Designing a minibinder for a Mesorhizobium FUSC family protein

A binder for this site faced a mixed surface. The target, a FUSC family protein from an unclassified Mesorhizobium (possibly just one domain of it), presented helices in which leucines, isoleucines and methionines lay among charged side chains. The chemical problem was to cover the greasy parts without leaving a charge stranded away from water or a partner.

Target sequence: MSSLQEAEARAAHVAKAILPLITAELIRKPVPRPLSPREEAIMTACGDLGRAIDRLDASMHTKAERSARHALELATRNLRKLIDLREARYARK

The starting design was a 67-residue minibinder with two helices joined by a loop and a short strand.

Starting sequence: MEKSDEELLADLLEAIILLANFLKVFLKDNPDDDDSDDFVKKIIKMFKKLPKKAKRFMKRLKKRKKK

Predicted starting complex, target first:
């Protein structure tokens, strides 16, 4: 079994785990509040990751692919650093 | 040394899984009031896009490997 098939299986499992979180988002209106610097950084990192995926998708098989791959690696690493579960309950600070 | 397509995808999927687990911590302590939190709502909106983008990327990698 290829490592890509293994990654696909993990992604399918994650999708089932994520669906309840997505559904819960629609239940209530948000209560506005200022975000902490860490919360703002997490928001930015999520956006950067999404843009990096789009950039790589758009640049596959072109001269820009190498830099797009590096941007995705950086965005992935940065997000993982910010969402360390050891500190998840303090993210609101 | 550059990562392979498989390594890039695995790293991306792992980050998405970690984000999902991070969000579950926010919801673990009974989400009656917490699911209305502005940060949680905003991050879930952004998170909705990531699995779709990753799935599209996986499909393109599969086409590239088939030749």
């Amino acid at each position: 079994m290829s490592s890509l098939q293994e990654a696909e299986a993990r992604a399918a499992h994650v999708a089932k785990a994520i669906l309840p979180l997505i559904t819960a988002e629609l239940i209530r209106k948000p209560v506005p509040r200022p975000l902490s610097p860490r919360e703002e950084a997490i928001m930015t990192a999520c956006g950067d990751l999404g843009r990096a995926i789009d950039r790589l998708d758009a640049s596959m098989h072109t001269k820009a692919e190498r830099s797009a791959r590096h941007a995705l690696e950086l965005a992935t690493r940065n997000l993982r650093k910010l969402i360390d579960l050891r500190e998840a309950r303090y993210a609101r600070k | 040394m550059e990562k392979s397509d498989e390594e890039l995808l695995a790293d991306l999927l792992e980050a998405i899984i970690l984000l999902a687990n991070f969000l579950k911590v926010f919801l673990k302590d009974n989400p009656d009031d917490d699911d209305s939190d502005d940060f949680v709502k905003k991050i879930i909106k952004m998170f909705k896009k990531l699995p779709k983008k990753a799935k599209r990327f996986m499909k393109r990698l599969k086409k590239r490997k088939k030749k």

All structures and effects on binding described here were inferred by computation, and none was measured. Each candidate was compared with the baseline, the best design up to that point.

1. F39H replaced a phenylalanine early in the binder's second helix, where it lay against the target's Leu35, Glu39, Ile42 and Met43. The binder bearing F39H was predicted to stick far worse than the baseline. No reliable binding arrangement emerged, so new contacts could not be read. Histidine is smaller and more polar, and probably suited this largely oily patch poorly.

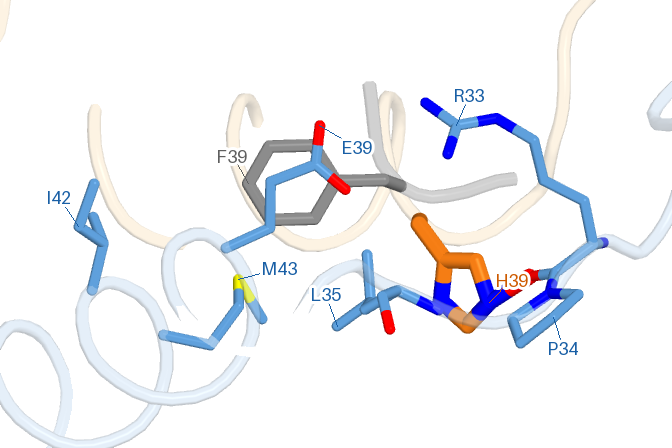
F39H (old side chain gray, new one orange) is shown with the target's Leu35, Glu39, Ile42 and Met43 among the residues in blue. Each close-up shows one of several predicted models, with close polar atoms joined by dashes; the text goes by what most predictions agree on, which may be fewer bonds.

2. L13Y and R64S came together. The binder's Leu13 touched target Ala7, while Arg64 met Met60 and His61 and formed a salt bridge with Glu65. As far as predicted binding went, the pair was neutral. Tyr13 spread across Leu4, Ala7, Glu8 and Ala11, and Ser64 withdrew almost entirely. A gain may have offset a loss, or neither mattered much.

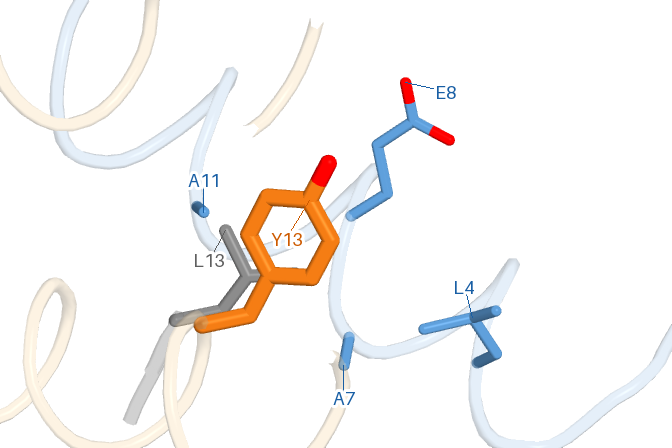
L13Y is shown with target Leu4, Ala7, Glu8 and Ala11.

3. E2D shortened an acidic side chain near the binder's N-terminus that only grazed target Arg66. In silico, the replacement left affinity about where it was. Asp2 formed a salt bridge with Arg66, but such a pairing on a flexible end may earn little against competition from water.

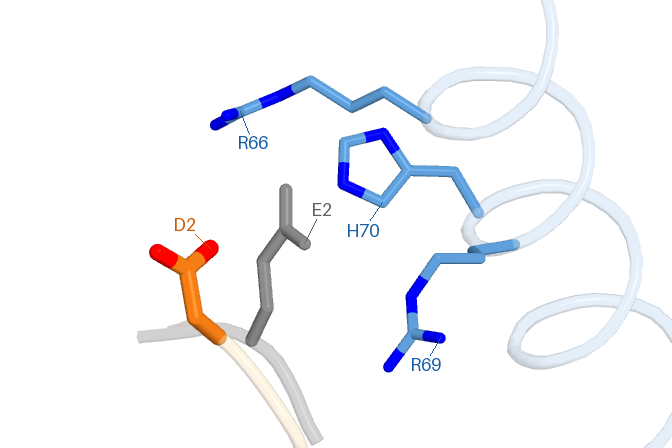
E2D is shown with target Arg66, Arg69 and His70.

4. K41L and K53M removed two charges from the second helix. Lys41 had hydrogen-bonded to the target backbone at Glu25 and Arg28, and Lys53 had paired with Asp54. Together they were expected to leave the complex about as stable. Leu41 rested against Glu25, Leu26 and Pro30, while Met53 kept the lysine's contact with Gly50, Ile53 and Asp54. Nonpolar contact may have made up for the lost polar bonds.

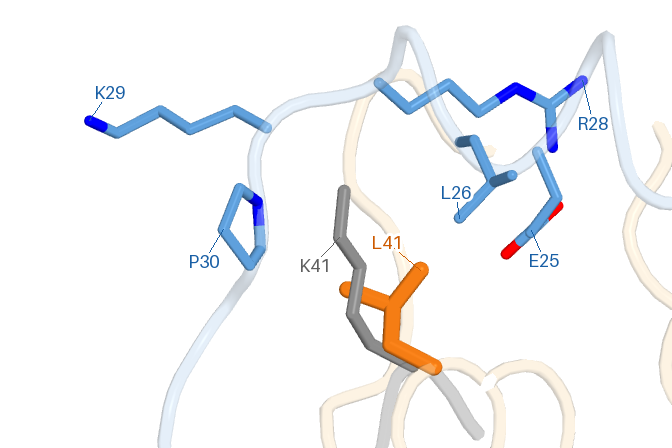
K41L is shown with target Glu25, Leu26, Arg28, Lys29 and Pro30.

5. F22I and F39W altered two aromatic residues. Phe22, in the first helix, touched target Ile42, Ile83, Leu85 and Ala88, and Phe39 occupied the patch around Ile42 and Met43. The pair severely impaired predicted binding, and no dependable complex was obtained. Isoleucine may have underfilled one site, or tryptophan crowded the other. Together with F39H, this suggested that position 39 was particular about shape, though F22I could also have been responsible.

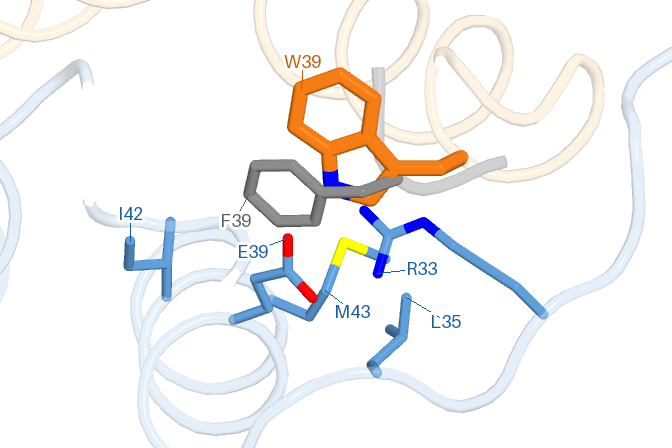
F39W, laid onto the earlier design's pose, is shown with target Arg33, Leu35, Glu39, Ile42 and Met43.

6. D38P and R60K sat near opposite ends of the second helix. Asp38 touched target Pro32, while Arg60 touched Met60 and bonded to both the side chain and backbone of Asp57. This candidate was predicted to hold the target as well as the baseline. Pro38 met Val31 and Arg33, and Lys60 reproduced the arginine's interactions. Proline is often tolerated in a helix's first turn, which may explain its mildness here.

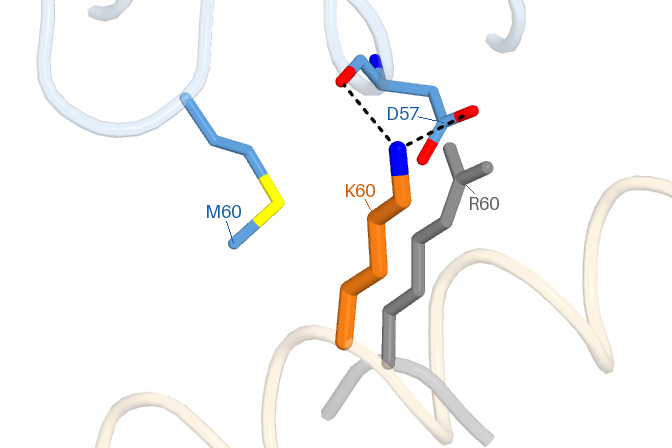
R60K is shown with target Asp57 and Met60.

7. M58Y put an aromatic ring where the binder's methionine touched target Glu8. For computed binding, this was neutral. Tyr58 also reached Leu4, while the salt bridge between binder Lys62 and Glu8 disappeared. The position evidently had room for a ring, with little to gain from it.

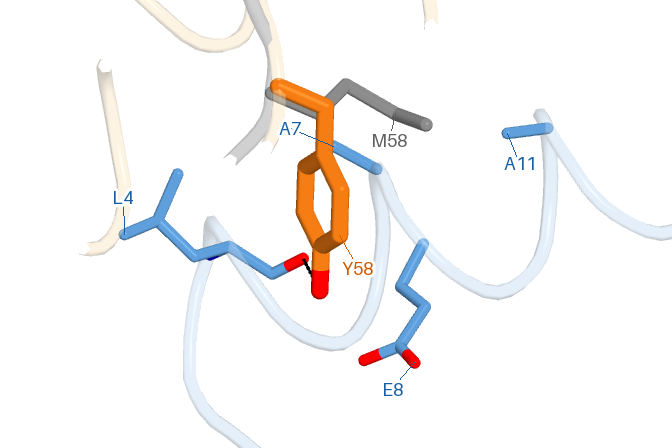
M58Y is shown with target Leu4, Ala7, Glu8 and Ala11.

8. F22K and K24R changed the end of the first helix. Phe22 lay in the nonpolar patch around target Ile83 and Leu85, whereas Lys24 only brushed Leu21. In silico, affinity fell steeply, and the binder found no convincing placement. Putting a charge among hydrocarbons was the likelier cause, since K24R was conservative and peripheral, but neither was tested alone.

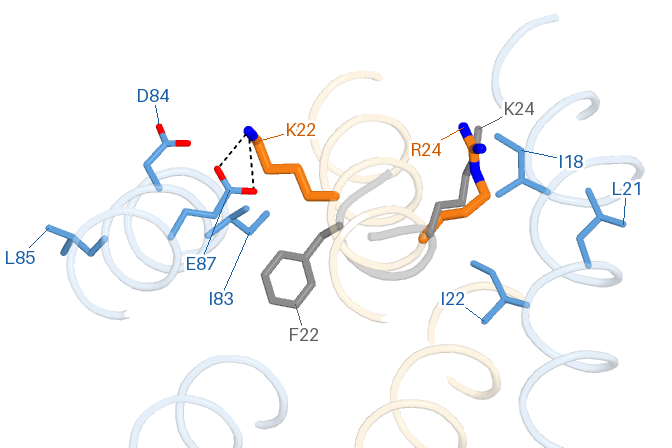
F22K and K24R are shown with target Ile18, Leu21, Ile22, Ile83 and Leu85, among others.

9. I17Y enlarged a first-helix residue that touched target Arg10 and Val14. The complex was expected to be about as strong as before. Tyr17 kept Val14 but lost Arg10, and binder Phe47 also came against Val14. The patch seemed able to accept either side chain.

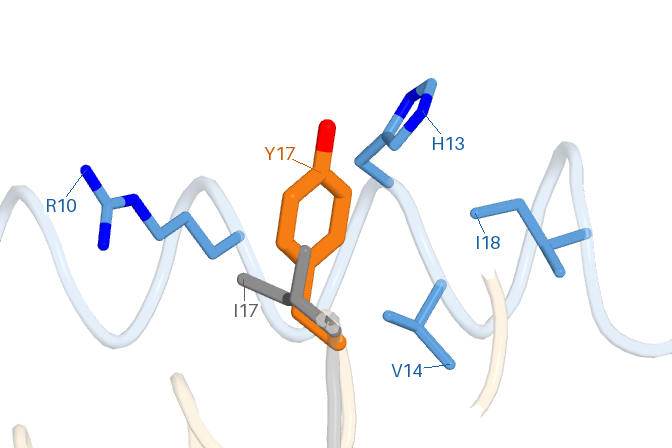
I17Y is shown with target Arg10, His13, Val14 and Ile18.

10. L8E and M58I changed one residue in each helix. Leu8 nestled against target Arg69, Leu72 and Glu73, and Met58 touched Glu8. Modelled binding was badly impaired. Ile58 kept its contact, while the binder's new Glu8 traded the leucine's packing for a salt bridge with Arg69. Lost nonpolar cover, and an acid placed near target Glu73, were plausible causes, although M58I could not be excluded.

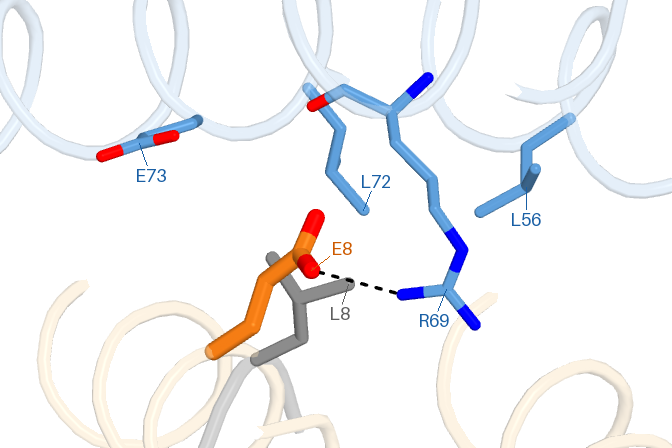
L8E is shown with target Leu56, Arg69, Leu72 and Glu73.

11. A15W and K62W introduced two tryptophans. Ala15 faced target Arg80, and Lys62 paired with target Glu8. The resulting binder was predicted to stick far less well. Trp15 reached Leu49 and Leu79, while Trp62 found no lasting partner. Candidates 2 and 7 had lost the Lys62 bridge without apparent harm, so suspicion fell on forcing a large ring into an alanine's space.

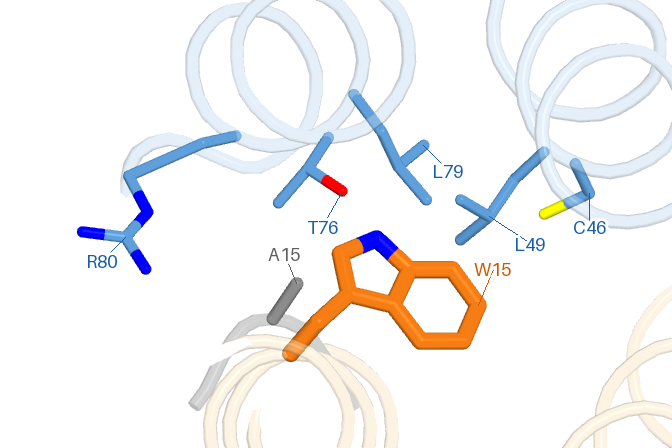
A15W is shown with target Cys46, Leu49, Thr76, Leu79 and Arg80.

12. D32Y and D35Q removed acids between the binder's helices. Asp32 had no persistent target contact, and Asp35 formed a salt bridge with Arg28. In terms of predicted binding, the pair made no real difference. Tyr32 stayed unengaged, Gln35 moved against Glu25 and Leu26, and binder Glu14 gained a bridge to Arg80. The Arg28 pairing therefore looked replaceable.

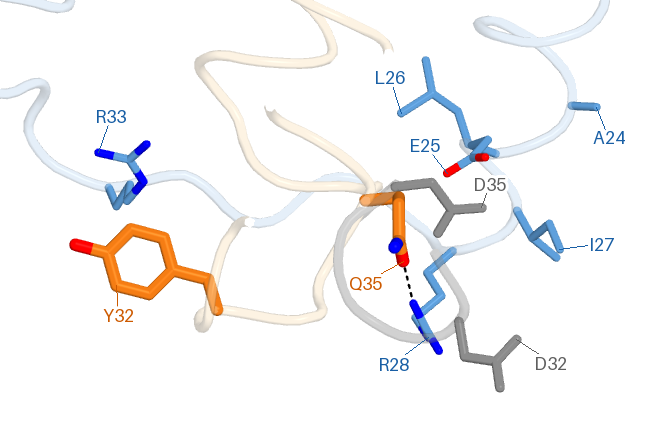
D35Q and D32Y are shown with target Glu25, Leu26, Arg28 and Arg33, among others.

13. N30D and L61I altered the connecting loop and the second helix. Asn30 made no regular contact, and Leu61 only skimmed target Leu4 and Met60. In silico, affinity rose, and this candidate became the baseline, carrying both replacements forward. Asp30 came just within reach of Arg28, while Ile61 had no stable contact. Attraction to the arginine may have helped, but the contacts did not explain the gain: the main shifts along the first helix had also appeared in the neutral candidate 4.

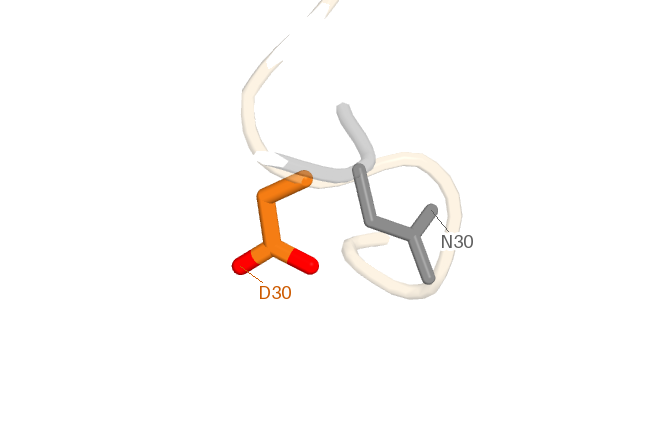
N30D is shown with no target residue close enough to be drawn.

14. E14F and I44K swapped a charge for a hydrophobe and the reverse. Glu14 paired with target Arg10, and Ile44 lay against Ile22, Glu25 and Leu26. The pair was expected to weaken the complex. Phe14 leaned on Arg80, and Lys44 lost steady contact with the target. Uncovering the nonpolar patch, breaking the Arg10 bridge, or both could have accounted for the decline.

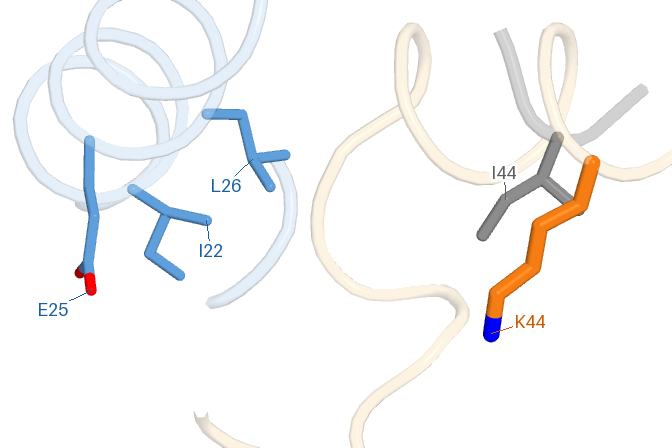
I44K is shown with target Ile22, Glu25 and Leu26.

15. R60K returned, this time alone. In the current baseline, Arg60 touched target Met60 and hydrogen-bonded to the backbone of Asp57. The replacement did not appreciably move predicted binding. Lys60 kept both interactions and added a salt bridge with Asp57. As in candidate 6, either long, positive side chain seemed to serve.

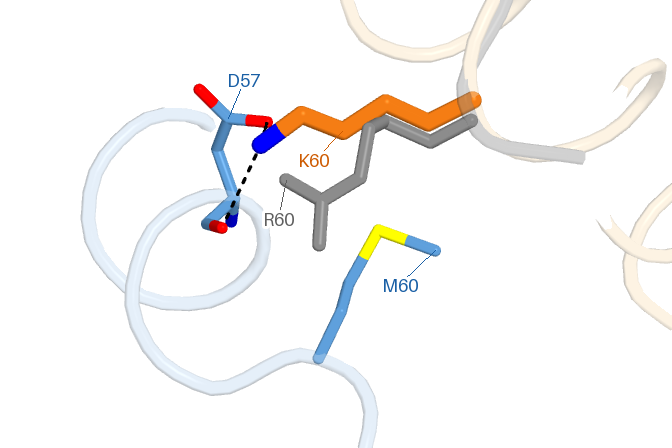
R60K is shown with target Asp57 and Met60.

16. M1S replaced the binder's first residue, which had no consistent contact with the target. The binder bearing M1S was predicted to stick better, and it became the baseline. Ser1 was equally unengaged, and the contact gained, between binder Lys48 and target Leu26, was far along the chain. The contacts offered no clear reason for the improvement.

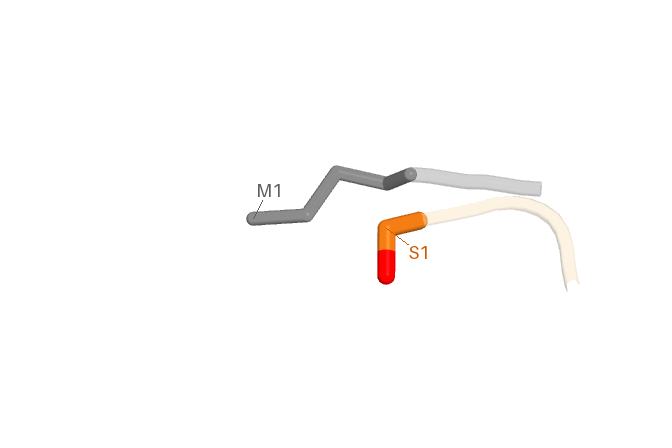
M1S is shown with no target residue close enough to be drawn.

17. D5N removed a charge at the start of the first helix, where Asp5 formed a salt bridge with target Arg69 while lying near the like-charged Glu65. For predicted binding, this was detrimental. Asn5 held Arg69 through a hydrogen bond only, and binder Arg56 lost touch with Asp57. Because the two side chains are so similar in size, the result suggested that attraction to Arg69 outweighed repulsion from Glu65.

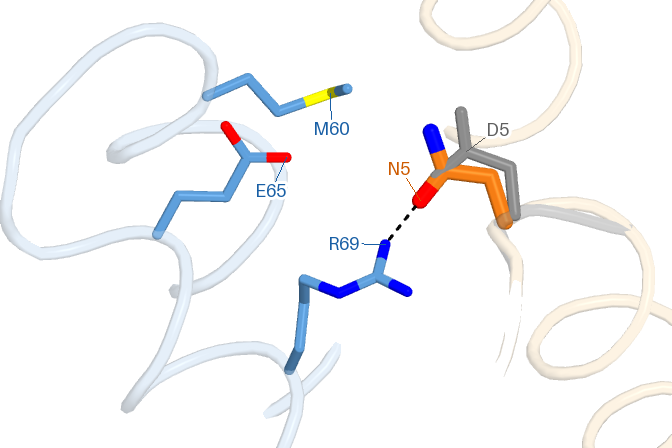
D5N is shown with target Met60, Glu65 and Arg69.

18. K41Q replaced a lysine that now hydrogen-bonded to the target backbone at Leu26 and Arg28 and rested against Leu26 and Pro30. Computed affinity was essentially unaltered. Gln41 kept the packing and bonded to the backbone of Glu25 instead. Taken with the leucine in candidate 4, this implied that the position did not need a positive charge.

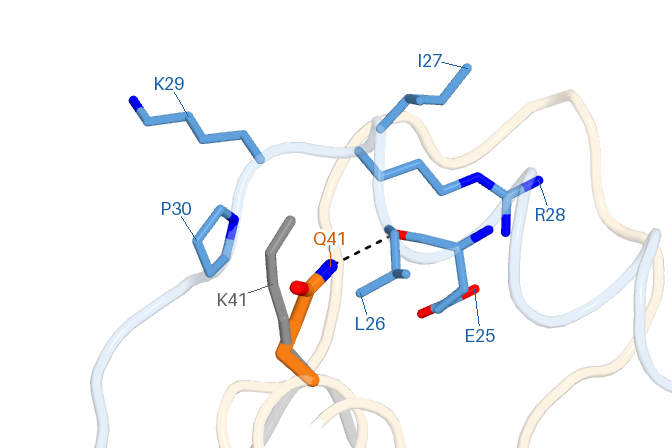
K41Q is shown with target Glu25, Leu26, Ile27, Arg28, Lys29 and Pro30.

The best design was candidate 16, which carried M1S, N30D and L61I. It was predicted to bind far better than the starting design, with a confidently modelled interface.

Final sequence: SEKSDEELLADLLEAIILLANFLKVFLKDDPDDDDSDDFVKKIIKMFKKLPKKAKRFMKRIKKRKKK

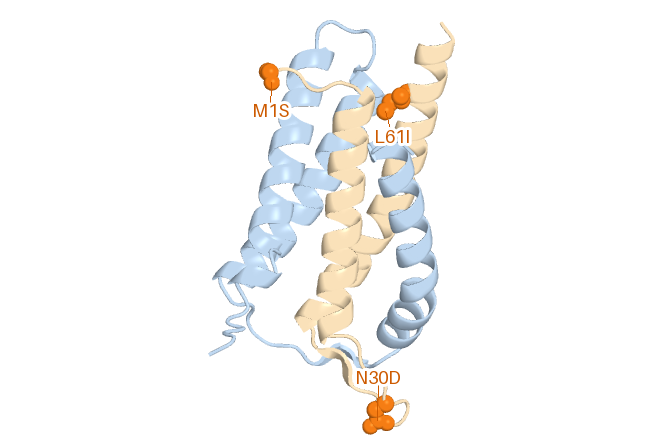
The final complex is shown with the target in pale blue, the binder in pale orange and the side chains that differ from the start as orange spheres.

The predictions favored a binder that kept its nonpolar contacts well fitted. The clearest case was Phe39, set against target Leu35, Ile42 and Met43. Evidence from paired replacements also pointed to Phe22 near Ile83, Leu8 beside Arg69 and Glu73, Ile44 over Ile22 and Leu26, and a small residue at position 15 facing Arg80. Among the charges, the best supported was Asp5 opposite Arg69, while either arginine or lysine served at position 60 beside Asp57.

Binder positions 17, 41 and 58 accepted other side chains, though extra contacts there or elsewhere did not reliably raise predicted affinity. The favored Ser1, Asp30 and Ile61 lay at or beyond the margins of the interface, and why they were favored remained uncertain. The changes to avoid, on these predictions, were polar or charged residues at the nonpolar anchors, resizing the two phenylalanines, bulk at position 15, and loss of the negative charge at position 5.